The target was an LprI-like (lysozyme inhibitor) N-terminal domain-containing protein from Enterobacterales.

Target sequence: MRRILAVILLYSSFSHSADICHNITTSDQVASCSESKKDLADEYLNKQYSALLSKVNSAYMNDEFLKQEFVKNIKVAQRDWIKFRDSNCQLYSFQIDNKSPAYQTTFNECVAKMSEARGKELAELSGNI

Starting nanobody, numbered sequentially along the chain: QVQLVESGGGSVQAGGSLRLSCAASGTIFFIDVMGWFRQAPGKEREGVAALNTKDGSTYYADSVKGRFTVSLDNAKNTVYLQMNSLKPEDTALYYCAAAFFADVDDLDEDEVDYWGQGTQVTVSA

Predicted structure:
């Protein structure tokens, strides 16, 4: 059982977000801020995913078969969800010139929104175990 | 979407070494496993080596243990396969593989989400 993930909680993500998204005046800065928002949302989702796996491992420690089946179901759901996320965000960006900063901004904001929402869904699932 | 770009294949005499590289790009944050498969002529594709991109754990097929090393450069999102003491039996088309939300302890072709186009390794006697 891997409990080493506590290191992730202590630093850097907040600092990076604050620096890039403060005092935006150009479209390149909007796109850079959107990438930071995407990265933070993916880090949040990863944290909730890891917490969910940890909760399943502890709650099912005396039933290895059900534990493995639950983890398998979580992974299948995540694999289906992430493929949908990427396709959906390409759809939202379809009408924008893919060489422009606005393309990057639109794609990244879509990914950030979906990843944050998914992280909340996984947190809710974890709380019901 | 994820793109995998392989390089480093070629021809070498038995006992030689080669280093394969696979650079990953796109929406790769949740790629938990990267690794290598190979397919020799007339054979099924088989897992060779894999690495968990989050915790660094590794898997090796018995036929390559002690000769091959898989490693990751996080800054470049690139996985490497160092192949030492090569044998004619290692001749194959080598594929980079990547999988979302996967485990390394069971290198399973069915769990692979993205494949590279393959790079040829030829080991002459």
């Amino acid at each position: 059982m891997r409990r080493i993930l506590a290191v992730i909680l202590l630093y850097s993500s907040f600092s990076h977000s604050a620096d890039i998204c403060h005092n935006i005046t150009t479209s390149d800065q909007v796109a850079s801020c959107s990438e930071s928002k995407k990265d933070l949302a993916d880090e949040y989702l990863n944290k909730q995913y890891s917490a969910l796996l940890s909760k399943v491992n502890s709650a099912y420690m005396n039933d290895e078969f059900l534990k493995q089946e639950f983890v398998k179901n979580i992974k299948v759901a995540q694999r289906d969800w992430i493929k949908f996320r990427d396709s959906n965000c390409q759809l939202y960006s379809f009408q924008i010139d893919n060489k422009s900063p606005a393309y990057q901004t639109t794609f990244n904001e879509c990914v950030a929104k979906m990843s944050e929402a998914r992280g909340k869904e996984l947190a809710e699932l974890s709380g019901n175990i | 979407q994820v793109q995998l770009v392989e390089s480093g294949g070629g021809s070498v005499q038995a006992g030689g070494s080669l280093r394969l590289s696979c650079a990953a790009s796109g929406t790769i944050f949740f790629i938990d496993v990267m690794g290598w498969f190979r397919q020799a002529p007339g054979k099924e594709r088989e897992g060779v080596a894999a690495l968990n991109t989050k915790d660094g754990s590794t898997y090796y097929a018995d036929s390559v243990k002690g000769r091959f090393t898989v490693s990751l450069d996080n800054a470049k999102n690139t996985v490497y396969l160092q192949m030492n003491s090569l044998k004619p039996e290692d001749t194959a088309l080598y594929y980079c593989a990547a999988a979302f939300f996967a485990d390394v302890d069971d290198l399973d072709e069915d769990e692979v989400d993205y494949w590279g186009q393959g790079t040829q390794v030829t080991v002459s006697a």

All structures and binding outcomes described here were computed predictions, not measurements.

## Step 1: Phe30→Ile

The swap Phe30→Ile, in the binder's CDR1 loop, ranked far worse than the starting design. Phe30 had rested against target Asp42, Leu45, Asn46 and Ile82, whereas the variant could not be placed reliably on the target. Isoleucine is also hydrophobic, but its smaller, branched side chain probably could not cover the same surface as a flat ring. The starting design remained the parent sequence.

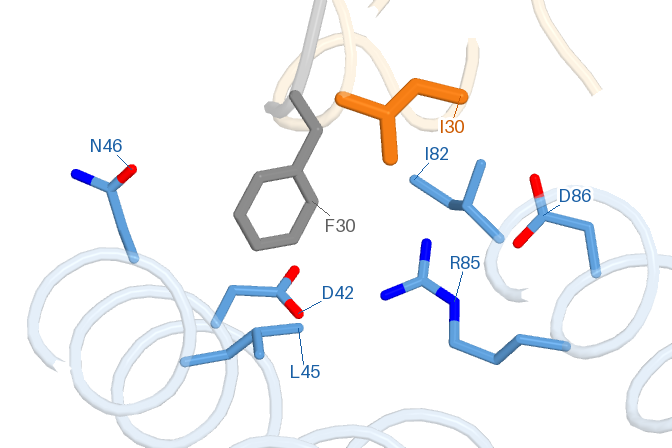
Phe30→Ile overlaid on the parent pose, with the old side chain gray, the new one orange and target residues, including Asp42, Leu45, Asn46 and Ile82, blue. In every panel, a dashed line is a polar contact in that particular model; the description keeps to bonds found in a majority of the models.

## Step 2: Phe101→Tyr

Predicted affinity was essentially unchanged by Phe101→Tyr in the binder's CDR3, and the swap was not kept. Both rings lay against target Tyr49, Gln78, Arg79 and Ile82. Tyrosine hydrogen-bonded to target Gln78, and packing replaced a backbone hydrogen bond to target Lys75. As the pose shifted, binder Asp32 reached target Tyr49 and Lys75, while binder Thr27 left target Asp86 and Phe107. These gains and losses may have cancelled out.

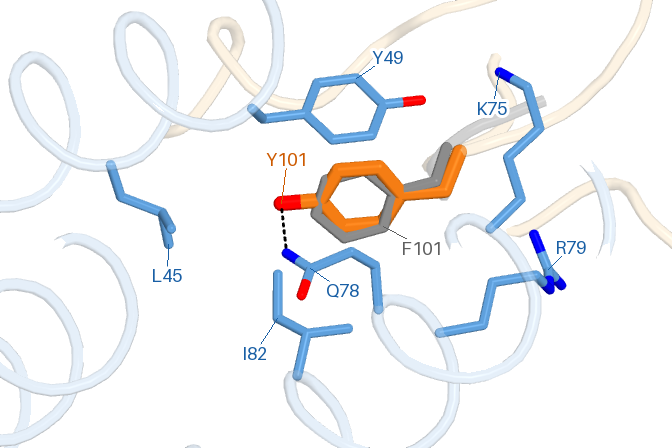
Phe101→Tyr among target Tyr49, Lys75, Gln78, Arg79 and Ile82.

## Step 3: Asp103→Trp

With Asp103→Trp in CDR3, predicted affinity fell sharply, and the parent sequence stood. Binder Asp103 had formed a salt bridge with target Lys75, and the variant had no dependable binding pose. Replacing a small acid with a bulky, neutral ring presumably removed a useful charge pairing.

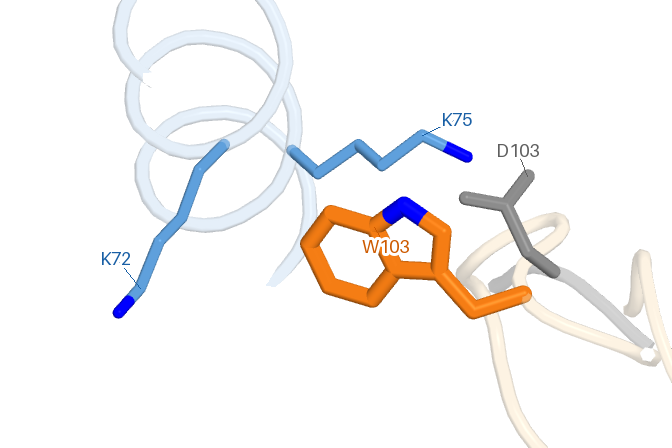
Asp103→Trp superimposed on the parent pose, beside target Lys72 and Lys75.

## Step 4: Asp103→Leu

Asp103→Leu, at the same binder position, also ranked far worse and was discarded. No convincing complex emerged. Leucine is much closer to aspartate in size than tryptophan is, so bulk alone seemed a less likely cause than the loss of a polar, charged partner for target Lys75.

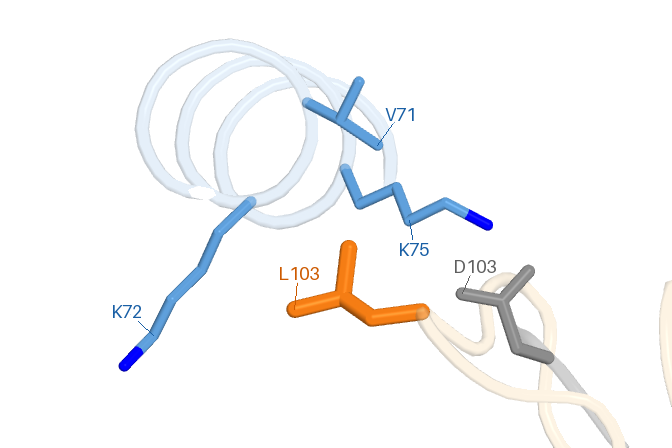
Asp103→Leu overlaid on the parent pose, near target Val71, Lys72 and Lys75.

## Step 5: Leu107→Gly

The CDR3 swap Leu107→Gly ranked about level with the parent sequence and was not carried forward. Neither leucine nor glycine made a lasting contact with the target, which may explain why the binder tolerated the removal of an entire side chain here.

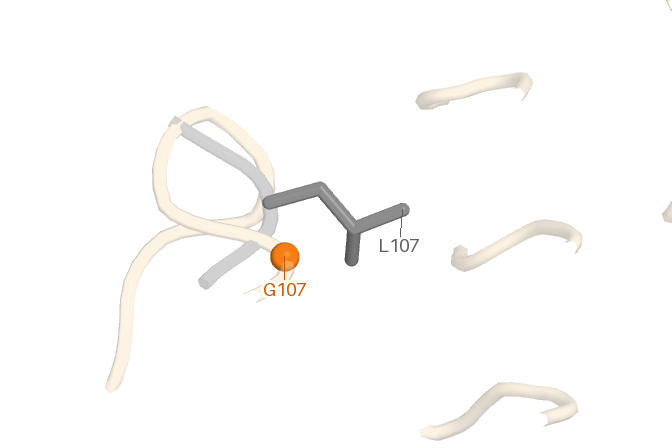
Leu107→Gly, with no target residue near enough to be drawn.

## Step 6: Asp113→Leu

Predicted affinity fell with Asp113→Leu in CDR3, so aspartate was retained. Leucine still touched target Lys83 but could not form the aspartate's salt bridges to target Arg79 and Lys83. The pose moved, adding hydrogen bonds from the binder's Phe101 backbone to target Arg79 and from binder Tyr114 to target Asp86, while binder Thr27 lost target Asp86 and Phe107. Leucine apparently offered too little packing to repay what was lost.

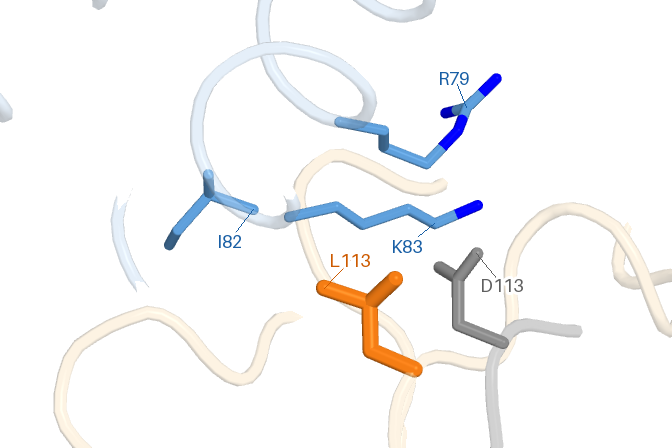
Asp113→Leu beside target Arg79, Ile82 and Lys83.

## Step 7: Asp103→Tyr

The binder carrying Asp103→Tyr ranked far worse than the parent sequence and was set aside. Its position on the target was uncertain. Tyrosine can form hydrogen bonds but lacks a negative charge, so the result, like those for tryptophan and leucine, suggested that this parent relied on an acid facing target Lys75.

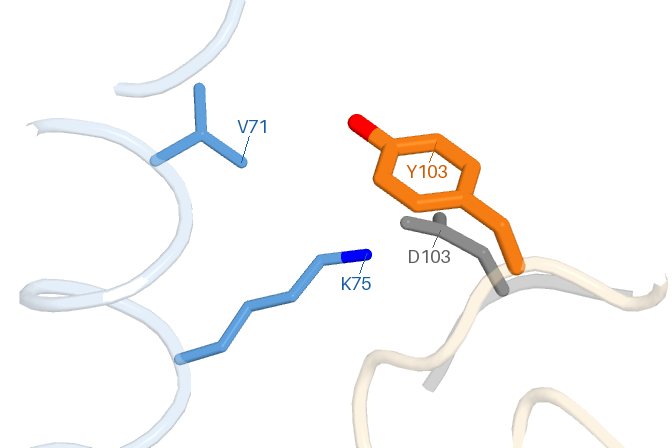
Asp103→Tyr near target Val71 and Lys75.

## Step 8: Asp32→Glu/Phe100→Tyr

Predicted affinity rose with Asp32→Glu/Phe100→Tyr, and this variant became the parent sequence. In CDR1, Asp32 had made no persistent target contact, but glutamate, longer by a methylene group, formed a salt bridge with target Lys75. In CDR3, Tyr100 preserved the phenylalanine's backbone hydrogen bond to target Arg79 and its packing against target Ile82. The new salt bridge was a plausible contributor, although neither swap was tested alone.

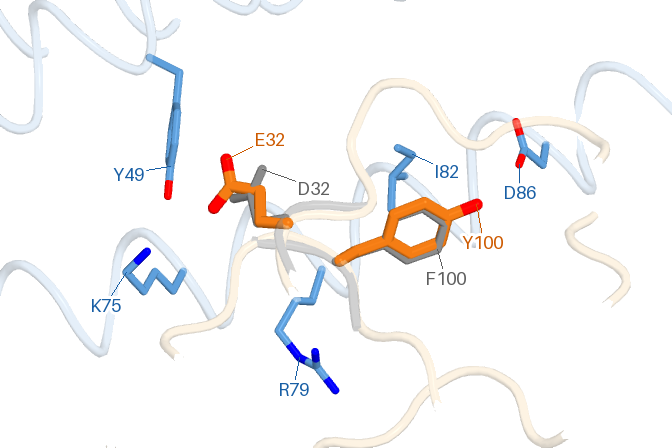
Asp32→Glu/Phe100→Tyr with target Tyr49, Lys75, Arg79 and Ile82.

## Step 9: Thr27→Met/Tyr100→Trp

Together, Thr27→Met/Tyr100→Trp ranked far worse than the new parent, and neither was kept. Binder Thr27 in CDR1 had touched and hydrogen-bonded to target Asp86, while binder Tyr100 had engaged target Arg79 and Ile82. The variant gave no reliable pose. Methionine lacks threonine's hydroxyl and tryptophan may have crowded the target helix, but their effects could not be separated.

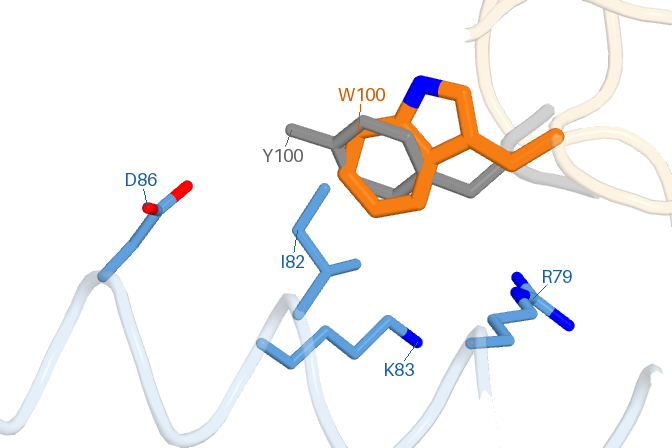
Tyr100→Trp beside target Arg79, Ile82, Lys83 and Asp86.

## Step 10: Phe29→Ile

Phe29→Ile in CDR1 ranked better and was adopted. Isoleucine lay against target Asp42, Glu43 and Asn46, as phenylalanine had, so this polar patch did not appear to need a ring. Elsewhere, binder Glu32 gained a hydrogen bond and packing with target Tyr49, binder Thr27 let go of target Asp86, and binder Asp113 lost its salt bridge to target Lys83. The smaller side chain may have let CDR1 settle more favorably.

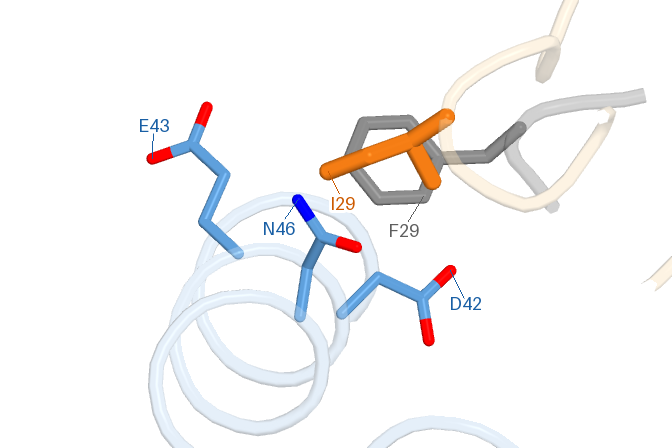
Phe29→Ile against target Asp42, Glu43 and Asn46.

## Step 11: Val104→Ile

Val104→Ile in CDR3 left predicted affinity about where it was, and valine stayed. Neither side chain engaged the target consistently, so the slightly larger isoleucine presumably had nothing to add to the interface.

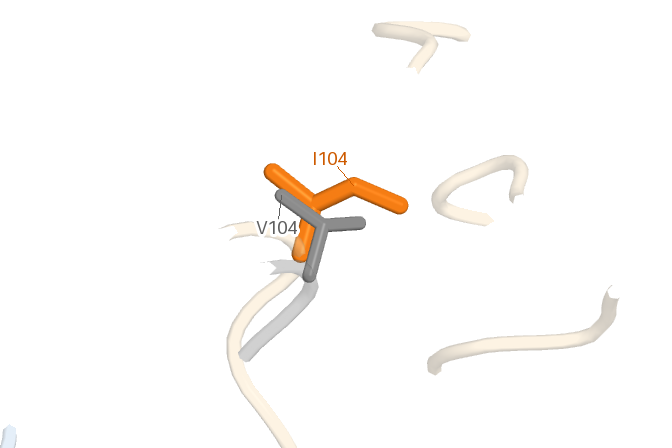
Val104→Ile, with no target residue within drawing range.

## Step 12: Glu32→Arg

A steep fall in predicted affinity followed the CDR1 charge reversal Glu32→Arg, which was rejected. Glu32 had paired with target Lys75, and had both packed against and hydrogen-bonded to target Tyr49. With arginine, no trustworthy pose was found. A longer, positive side chain would be expected to repel the lysine that glutamate had attracted.

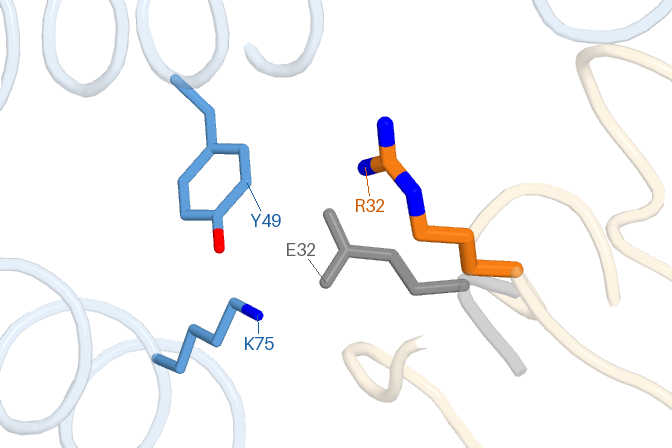
Glu32→Arg near target Tyr49 and Lys75.

## Step 13: Phe30→Ser

The binder swap Phe30→Ser ranked far worse, leaving the parent sequence unchanged. The ring had spanned target Asp42, Leu45, Asn46 and Ile82, and without it the complex was poorly defined. Small, polar serine offers little surface to bury. Taken with the isoleucine result, this pointed to a need for a large, probably aromatic side chain.

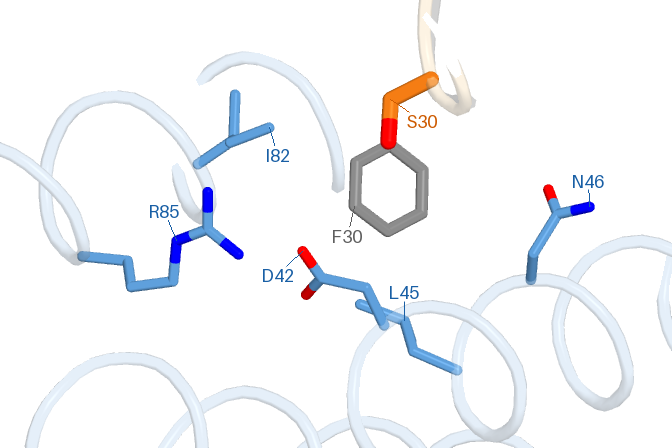
Phe30→Ser superimposed on the parent pose, with target Asp42, Leu45, Asn46 and Ile82.

## Step 14: Val104→Ile/Asp113→Phe

Predicted affinity fell greatly when Val104→Ile/Asp113→Phe were combined in CDR3, and the pair was dropped. In the parent, binder Val104 had no stable target contact, and binder Asp113 formed a salt bridge with target Arg79. The variant could not be positioned with confidence. Phenylalanine cannot form that bridge, but this step did not distinguish its own effect from that of the combination.

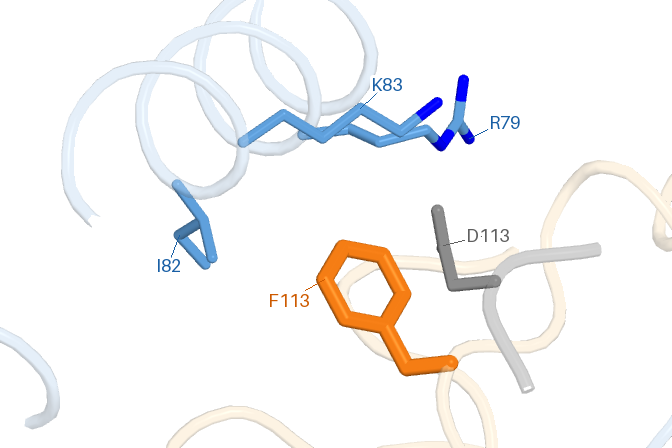
Asp113→Phe near target Arg79, Ile82 and Lys83.

## Step 15: Ala99→Pro/Asp103→Asn

The CDR3 pair Ala99→Pro/Asp103→Asn ranked far worse and was not retained. Binder Ala99 had only grazed target Arg79, and binder Asp103 by now leaned on target Lys75 without a salt bridge. No credible pose was obtained. Proline may have distorted the loop, or neutral asparagine may have weakened the attraction to the lysine; neither swap was isolated.

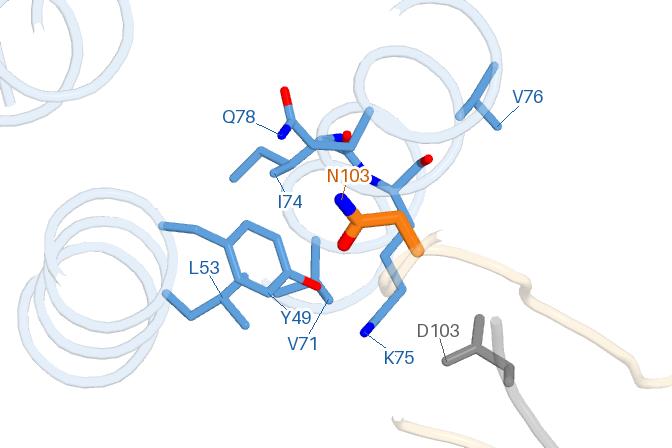
Asp103→Asn overlaid on the parent pose, with target residues including Tyr49, Val71, Lys75 and Gln78.

## Step 16: Asp113→Phe

Made alone, Asp113→Phe raised predicted affinity and entered the parent sequence. The ring gave up the salt bridge to target Arg79 but lay across target Arg79, Ile82 and Lys83. Binder Asp106 took over as a charge partner for that arginine, while binder Ile29 lost touch with target Asp42.

Arginine and lysine have long hydrocarbon stems, which a broad ring probably covered better than leucine had in an earlier parent. The contacts did not explain why the same swap fared so poorly alongside the otherwise neutral Val104→Ile.

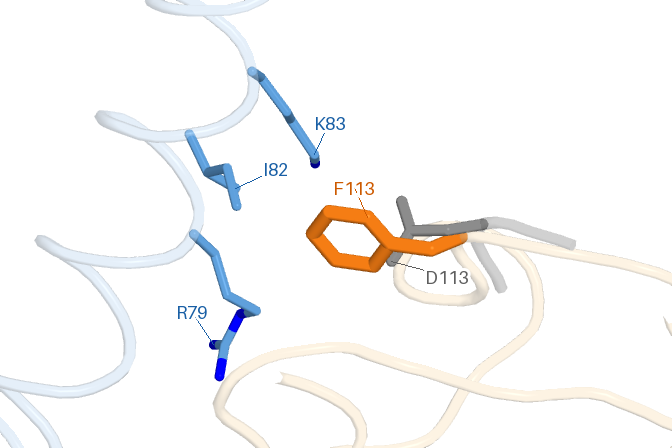
Asp113→Phe with target Arg79, Ile82 and Lys83.

## Step 17: Phe30→Asp/Ala102→Gln

Phe30→Asp/Ala102→Gln, in CDR1 and CDR3, ranked far worse and was discarded. The variant lacked a well-defined pose. Aspartate removed the ring from target Leu45 and Ile82 and would have placed a negative charge near target Asp42. Binder Ala102 had only brushed target Lys75 and Arg79. The outcome matched the earlier losses at position 30, although glutamine may also have contributed.

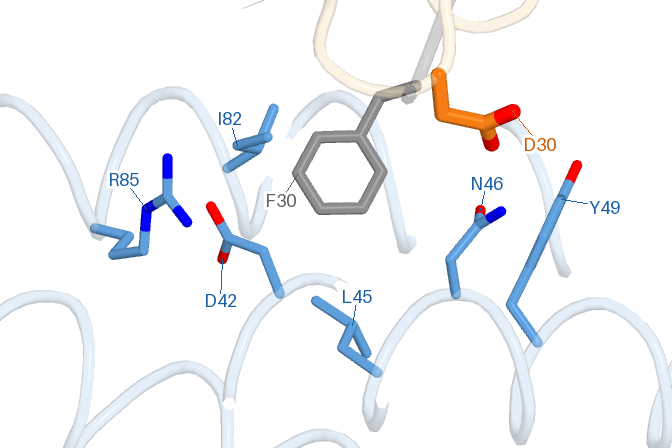
Phe30→Asp laid over the parent pose, among target Asp42, Leu45, Asn46 and Ile82.

## Step 18: Phe101→Ile

Predicted affinity fell steeply with Phe101→Ile in CDR3, so phenylalanine was kept. Its ring had nestled among target Tyr49, Gln78, Arg79 and Ile82, with its backbone hydrogen-bonded to the arginine. The isoleucine variant had no reliable placement. Since tyrosine had been tolerated here, the site seemed to require an aromatic shape beyond simple hydrophobicity.

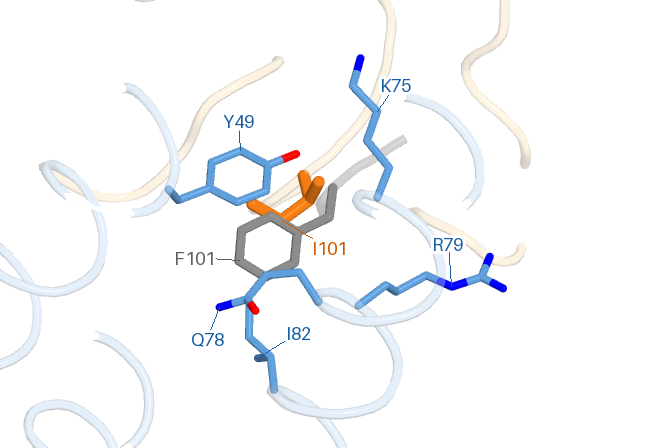
Phe101→Ile among target Tyr49, Lys75, Gln78, Arg79 and Ile82.

## Final design and target preferences

The best design came from step 16. It carried Phe29→Ile/Asp32→Glu/Phe100→Tyr/Asp113→Phe, ranked far better than the start and had a confidently predicted interface.

Final sequence: QVQLVESGGGSVQAGGSLRLSCAASGTIIFIEVMGWFRQAPGKEREGVAALNTKDGSTYYADSVKGRFTVSLDNAKNTVYLQMNSLKPEDTALYYCAAAYFADVDDLDEDEVFYWGQGTQVTVSA

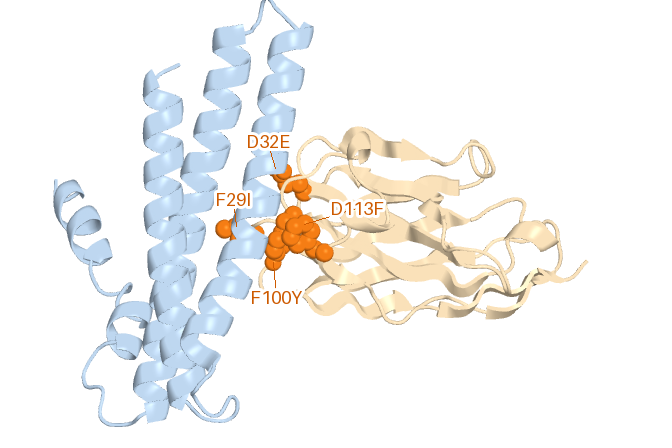
The whole final complex, with the target pale blue, the binder pale orange and the side chains that differ from the start as orange spheres.

On this helical surface, the predictions favored aromatic binder residues gathered around target Ile82. Phe30 also covered target Asp42, Leu45 and Asn46, Phe101 reached target Tyr49, Gln78 and Arg79, and Phe113 lay along target Arg79 and Lys83, with Tyr100 completing the group. Position 101 tolerated tyrosine, whereas position 29 did better with isoleucine than with a ring.

The predictions also favored acids facing the target's basic residues: binder Glu32 for target Lys75 and the neighboring Tyr49, binder Asp106 and Glu111 for target Arg79, and a retained aspartate at binder position 103. They disfavored non-aromatic residues at binder positions 30 and 101, arginine at 32, hydrophobic or aromatic residues at 103, leucine at 113, and Ile104 combined with Phe113.